Mutating a nanobody against a bacterial biotin/lipoyl-binding protein

Target, a bacterial biotin/lipoyl-binding protein or one domain of it: MNDEFKDLFVDGSNYKTKLTRKFGLRKIKPEVDDPKIIKAFIPGLIKAVYVKEGDSVRRGDKLLVLEAMKMENQILSATKGTVKKINVEAGKVVVKGEILLEIE

Starting nanobody, numbered sequentially along the chain: QVQLQESGGGLVQPGGSLRLSCAASGTDVEINGMGWYRQAPGKERELVASIYGDIMISYAESVEGRFTISRDNVKNTLYLQMNSLKPEDTAMYYCRDEDSGSWGQGTQVTVSS

All structures and binding effects described here come from computational prediction, and none has been measured.

1. Q: What does Ile57Val in CDR2 do to the starting nanobody, the first reference?
A: Predicted binding is essentially unchanged, so the reference stays. Valine keeps the backbone hydrogen bond to target Gln74 but loses isoleucine's contact with target Leu76. Elsewhere, binder Glu61 meets target Glu72, and binder Trp103 leaves target Leu25. A slightly shorter branched side chain seems tolerable here.

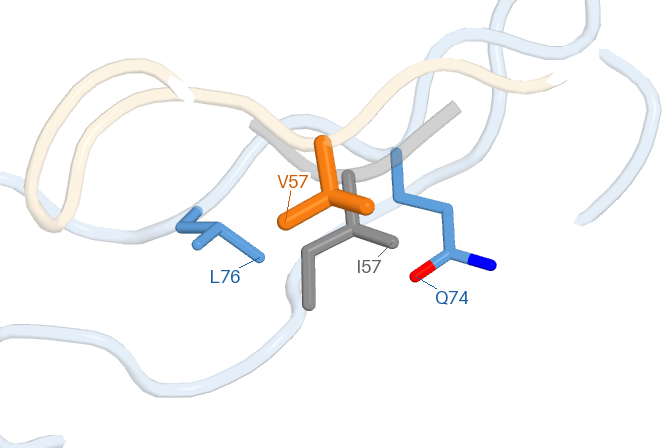
Ile57Val beside target Gln74 and Leu76, with the old side chain in gray, the new one in orange and target residues in blue. The close-ups each come from a single predicted structure, whose polar contacts are dashed; only those that persist from model to model count as bonds in the text.

2. Q: How does Ile55Glu in CDR2 fare?
A: It is predicted to bind far worse and is dropped. Isoleucine rests against target Pro30 and Val32 and forms a backbone hydrogen bond with target Leu76. The mutant cannot be placed reliably, but a charge probably suits these nonpolar neighbours poorly.

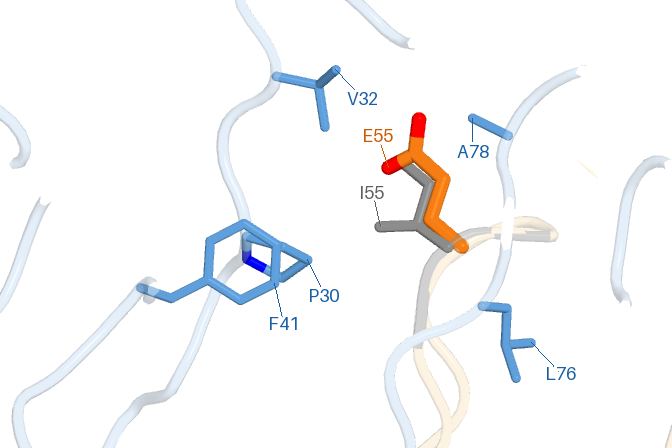
Ile55Glu laid onto the reference pose, near target Pro30, Val32 and Leu76.

3. Q: What follows from Glu98Asp in CDR3?
A: Predicted binding is about the same, and the reference stands. Glutamate only grazes target Lys27, whereas the shorter aspartate lies against it. Binder Ile57 also gains contact with target Gln74. The negative charge is preserved, and the added contacts bring no evident benefit.

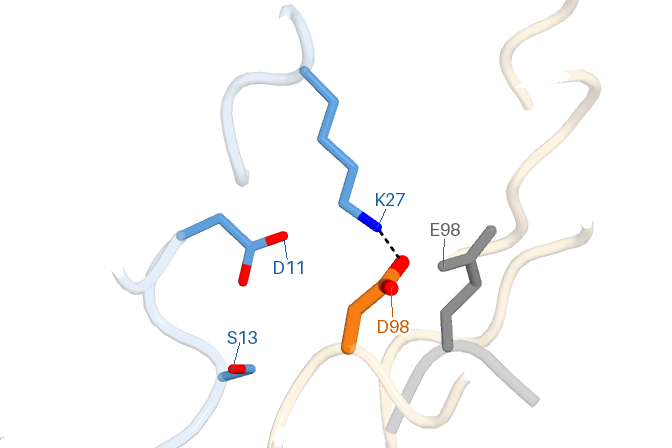
Glu98Asp with target Asp11, Ser13 and Lys27.

4. Q: What is the effect of Ser58Ala in CDR2?
A: Predicted binding is greatly reduced, so serine stays. It touches and hydrogen-bonds to target Asn73, while the alanine mutant has no dependable pose. Only a hydroxyl is removed, which suggests that this hydrogen bond matters a great deal.

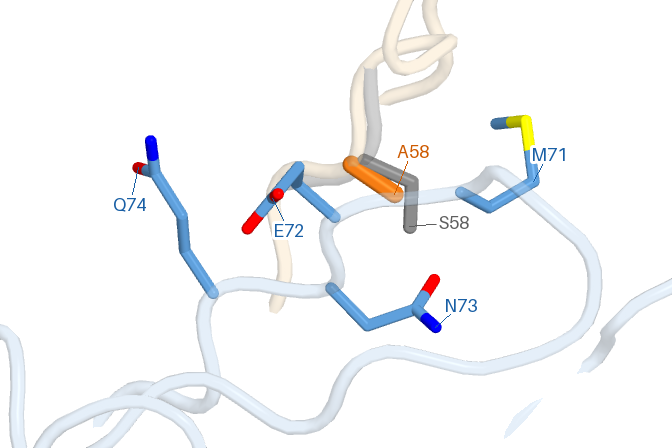
Ser58Ala laid onto the reference pose, beside target Met71 to Gln74.

5. Q: How does the CDR2 combination Tyr52Trp/Met56Val/Ile57Ser compare with the reference?
A: It is predicted to bind much worse and is discarded. Trp52 keeps tyrosine's contacts with target Ile28, Lys29 and Pro30 and adds Lys27, but loses the hydrogen bond to the Ile28 backbone. Val56 retains target Phe41, Asn73 and Ile75 but not Pro30. Ser57 keeps the backbone link to target Gln74 and adds a hydrogen bond to that residue, while giving up Leu76. Lost nonpolar contact may contribute, but no single mutation can be blamed.

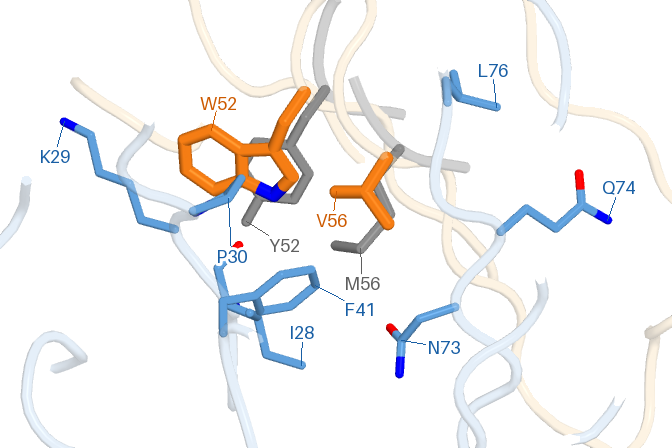
Tyr52Trp and Met56Val among target residues including Ile28, Pro30, Phe41 and Asn73.

6. Q: What happens with Ile57Trp in CDR2?
A: Predicted binding falls sharply, and the mutation is dropped. Isoleucine lies against target Leu76 while its backbone pairs with target Gln74; with tryptophan, no trustworthy pose emerges. Since valine is tolerated, the large ring may be too bulky for this position beside the target strand.

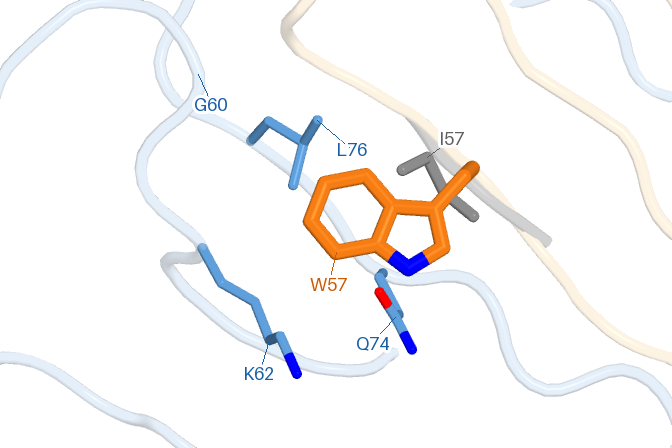
Ile57Trp laid onto the reference pose, near target Lys62, Gln74 and Leu76.

7. Q: What comes of Tyr52Asp/Ser58Asn/Arg96Asp, spanning CDR2 and CDR3?
A: The mutant is predicted to bind far worse and is set aside. In the reference, Tyr52 covers target Ile28 to Pro30, Ser58 bonds to target Asn73, and Arg96 brushes target Phe23. The mutant's placement is uncertain. It loses an aromatic ring, replaces the serine and reverses a charge, and these effects cannot be separated.

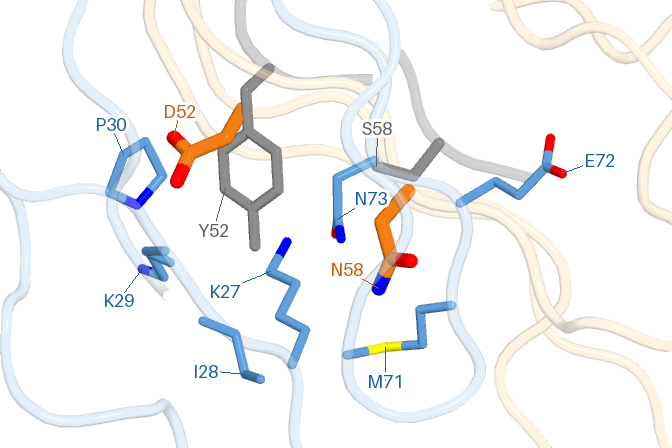
Tyr52Asp and Ser58Asn with target Lys27 to Pro30 and Met71 to Asn73.

8. Q: How does Tyr59Ile in CDR2 turn out?
A: Predicted binding is improved, and this mutant becomes the reference. Isoleucine keeps the backbone hydrogen bond to target Glu72 but loses tyrosine's contact with target Gln74. Binder Ile57 now touches Gln74, and binder Glu61 reaches target Glu67. Isoleucine favors an extended backbone, so it may steady the pairing with the target strand while leaving its neighbours room.

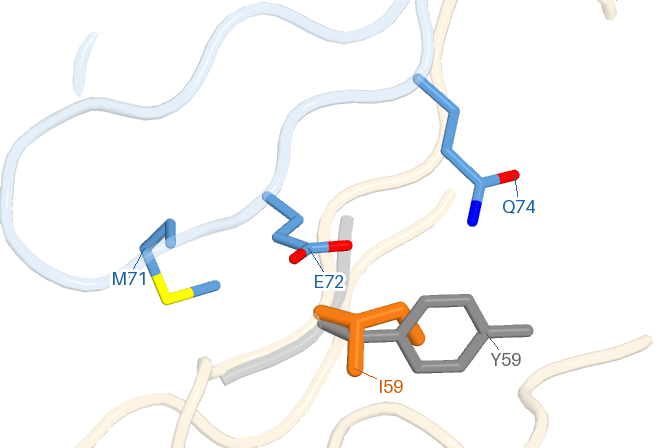
Tyr59Ile beside target Met71, Glu72 and Gln74.

9. Q: What does Ile55Ala/Ile57Arg/Ile59Trp in CDR2 do to this reference?
A: Predicted binding is much reduced, so all three isoleucines stay. Their backbones bond to target Leu76, Gln74 and Glu72 respectively; Ile55 also touches target Val32, and Ile57 touches Gln74 and Leu76. The mutant yields no reliable complex. Replacing these branched residues together may disturb the strand pairing, though their individual roles are unresolved.

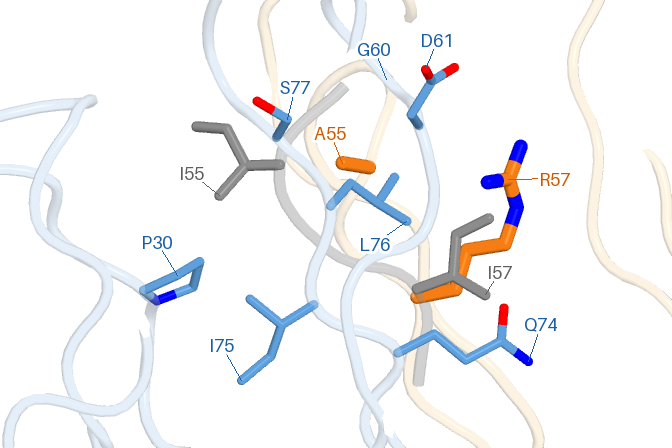
Ile55Ala and Ile57Arg laid onto the reference pose, near target Pro30 and Gln74 to Ser77.

10. Q: Where does Ile59Lys in CDR2 leave the design?
A: It is predicted to bind far worse, and Ile59 is retained. The backbone bond to target Glu72 survives, but binder Ile57 loses target Gln74 and binder Glu61 loses target Glu67, both contacts that arrived with Ile59. Lysine forms no salt bridge with Glu72. Its long, flexible side chain probably supports the local arrangement less well than isoleucine.

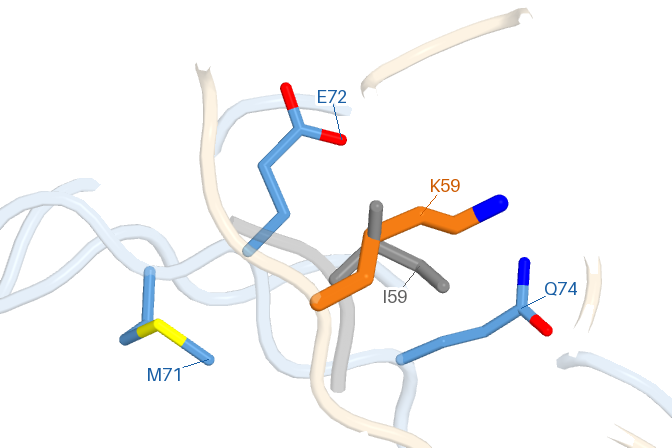
Ile59Lys beside target Met71, Glu72 and Gln74.

11. Q: What is the result of Ile57His in CDR2?
A: Predicted binding is greatly reduced, and histidine is rejected. It preserves the backbone bond to target Gln74 and the contact with Leu76 but no longer rests against Gln74, while binder Ser58 sits more snugly against target Asn73. These small differences hardly explain so large a drop. Taken with valine and tryptophan, the result suggests a preference for branched aliphatic side chains over rings.

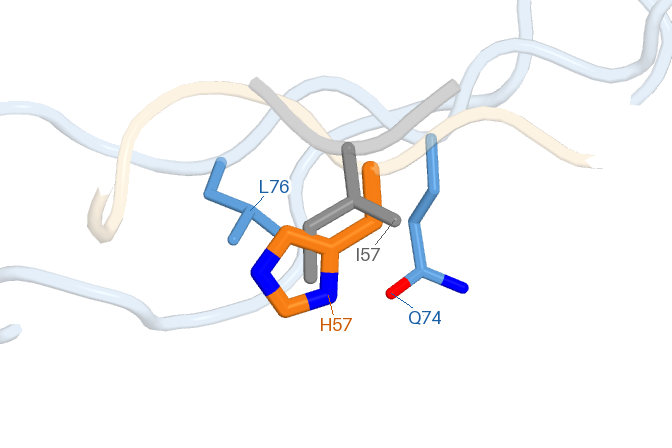
Ile57His beside target Gln74 and Leu76.

12. Q: How does the nanobody respond to Ser58Gly in CDR2?
A: It is predicted to bind much worse, so serine remains. Glycine lacks the hydroxyl that can bond to target Asn73, and the mutant's pose is unreliable. Extra backbone flexibility may hurt, but the similar result with alanine points to the missing hydroxyl.

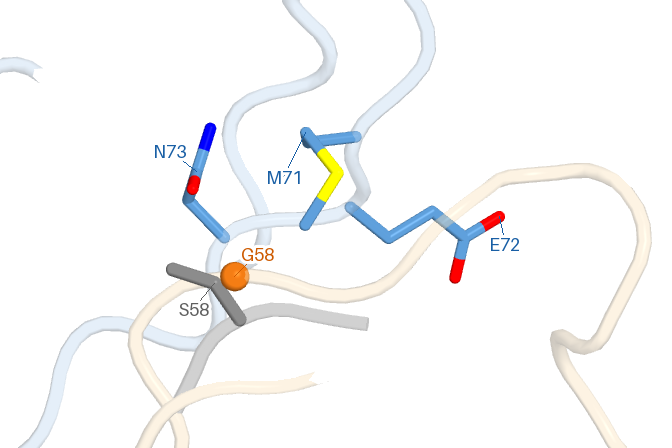
Ser58Gly laid onto the reference pose, beside target Met71, Glu72 and Asn73.

13. Q: What does Ser50Asp in CDR2 do?
A: Predicted binding drops steeply, and the reference is kept. Serine has no persistent target contact, and the mutant cannot be positioned with confidence, so the contacts offer no explanation. A larger, charged group might disturb the nanobody's own binding surface.

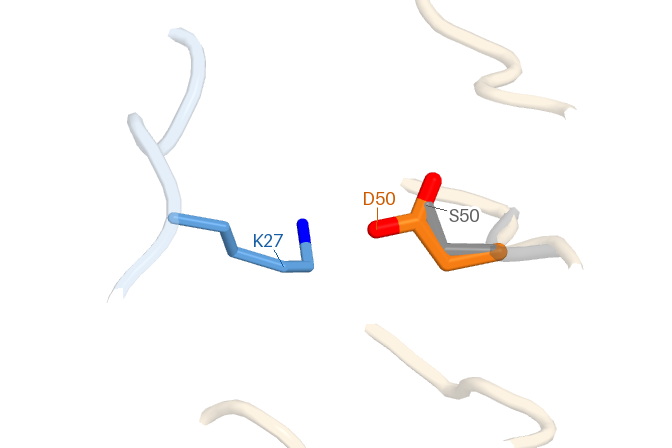
Ser50Asp laid onto the reference pose, near target Lys27.

14. Q: And Ser50Ala at the same position?
A: Predicted binding is about unchanged, so the mutation is not carried forward. Neither serine nor alanine makes lasting contact with the target. The hydroxyl appears dispensable here, which suggests that aspartate's penalty comes from its charge or size.

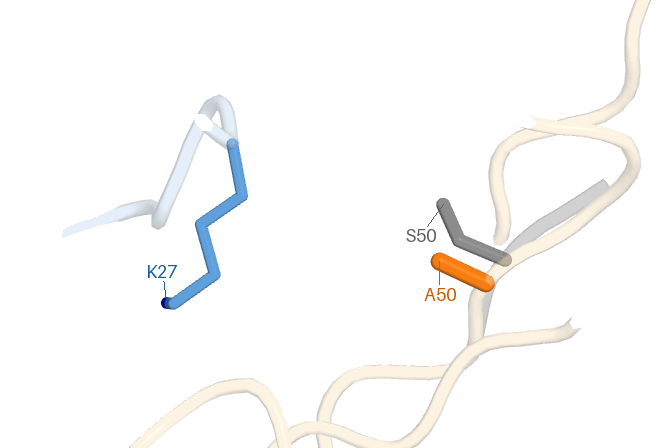
Ser50Ala near target Lys27.

15. Q: How does Tyr52Leu/Asp54Leu/Ser58Pro in CDR2 fare?
A: It is predicted to bind far worse and is discarded. In the reference, Tyr52 touches target Pro30, Asp54 forms a salt bridge with target Arg59, and Ser58 bonds to target Asn73. No credible pose is found for the mutant. Leucine cannot make the salt bridge, and proline lacks the hydroxyl and fits strands poorly. Losing Ser58 might suffice, so little can be inferred about the other two mutations.

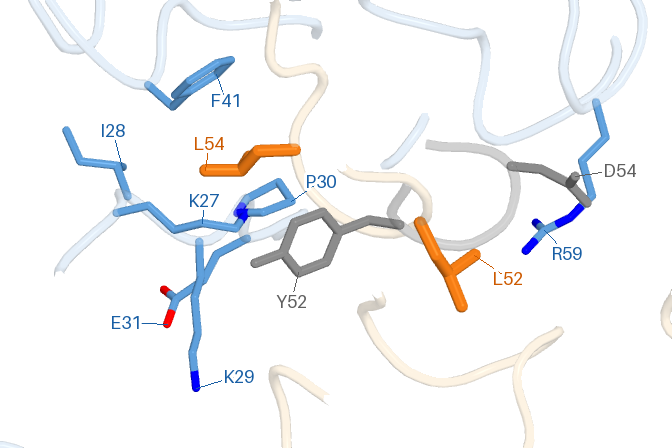
Tyr52Leu and Asp54Leu laid onto the reference pose, near target Pro30, Phe41 and Arg59.

16. Q: What follows from Ile55Trp in CDR2?
A: Predicted binding is reduced, and Ile55 stays. Tryptophan keeps the backbone bond to target Leu76, but contact with target Val32 disappears and the nanobody shifts. The penalty is milder than glutamate's in round 2, consistent with a site that prefers nonpolar side chains of moderate size.

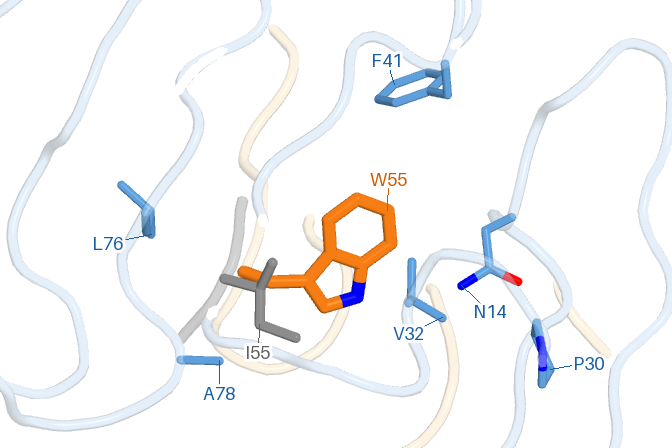
Ile55Trp among target residues including Pro30, Val32, Leu76 and Ala78.

17. Q: What is the effect of Gly33Asn/Met56Leu/Gly101Ser, with one mutation in each CDR?
A: The mutant is predicted to bind better and becomes the reference. Met56 touches target Pro30 and Phe41, whereas Leu56 touches Phe41 and Asn73 in a shifted pose. Binder positions 33 and 101 make no sustained target contact before or after. Leucine may fit well against Phe41, and replacing glycines may stiffen the loops, but no mutation can be credited individually.

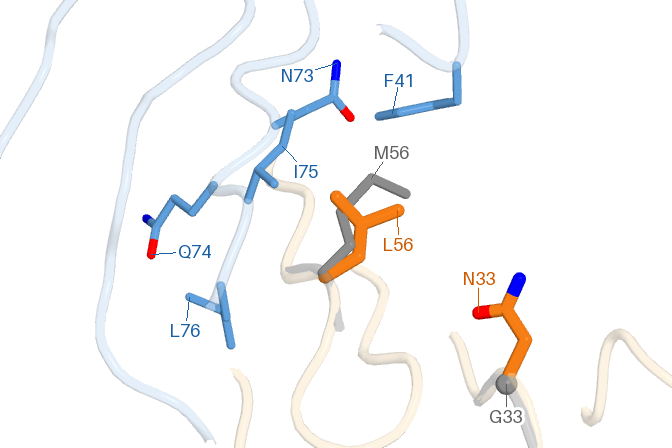
Met56Leu and Gly33Asn, with the old binder laid onto the new pose, and target residues including Phe41, Asn73 and Ile75.

18. Q: What does Ile31Thr in CDR1 change?
A: Predicted binding stays about level, and the reference is kept. The pose moves, but neither residue makes steady contact with the target. Distance from the interface probably explains why a more polar side chain matters so little.

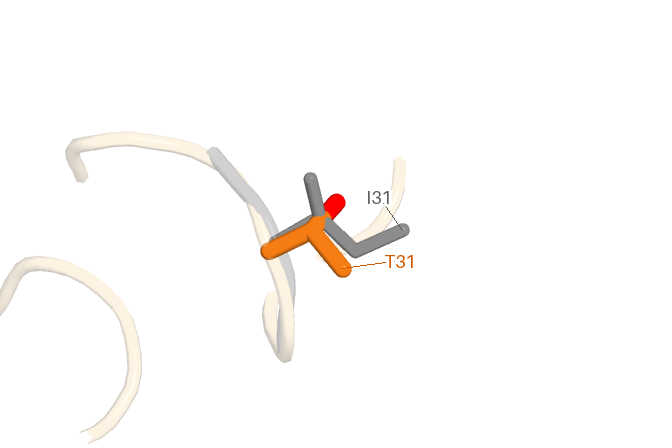
Ile31Thr, with the old binder laid onto the new pose and no target residue close enough to be drawn.

The best design overall comes from round 17. It carries Gly33Asn/Met56Leu/Tyr59Ile/Gly101Ser, has a confidently modelled interface and is predicted to bind far better than the starting nanobody.

Final sequence: QVQLQESGGGLVQPGGSLRLSCAASGTDVEINNMGWYRQAPGKERELVASIYGDILISIAESVEGRFTISRDNVKNTLYLQMNSLKPEDTAMYYCRDEDSSSWGQGTQVTVSS

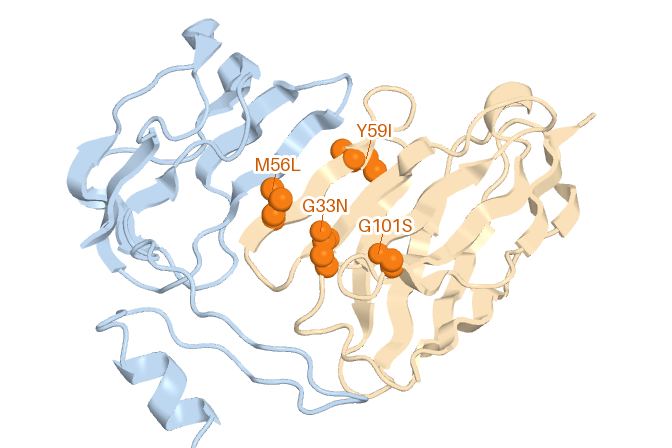
The whole final complex, with the target in pale blue, the binder in pale orange and side chains that differ from the start as orange spheres.

The predictions favor a binder whose CDR2 runs along the target strand, with the backbones of binder positions 55, 57 and 59 hydrogen-bonded to target Leu76, Gln74 and Glu72. Isoleucine suits all three, and valine is tolerated at 57. Between them, the predictions favor Ser58, whose hydroxyl can bond to target Asn73. Leu56 lies against target Phe41 and Asn73, though it is tested only alongside Asn33 and Ser101.

Around this core, binder Asp54 forms a salt bridge with target Arg59, and framework Leu47 rests on target Met71. Binder Glu61 pairs its backbone with target Lys70, but it and binder Glu64 sit near like charges on the target, including Glu72. None of these binder positions is tested alone.

On the binder, the predictions disfavor glutamate or tryptophan at 55, tryptophan or histidine at 57, lysine at 59, loss of the hydroxyl at 58, and aspartate at 50, where small, neutral serine or alanine serves equally well.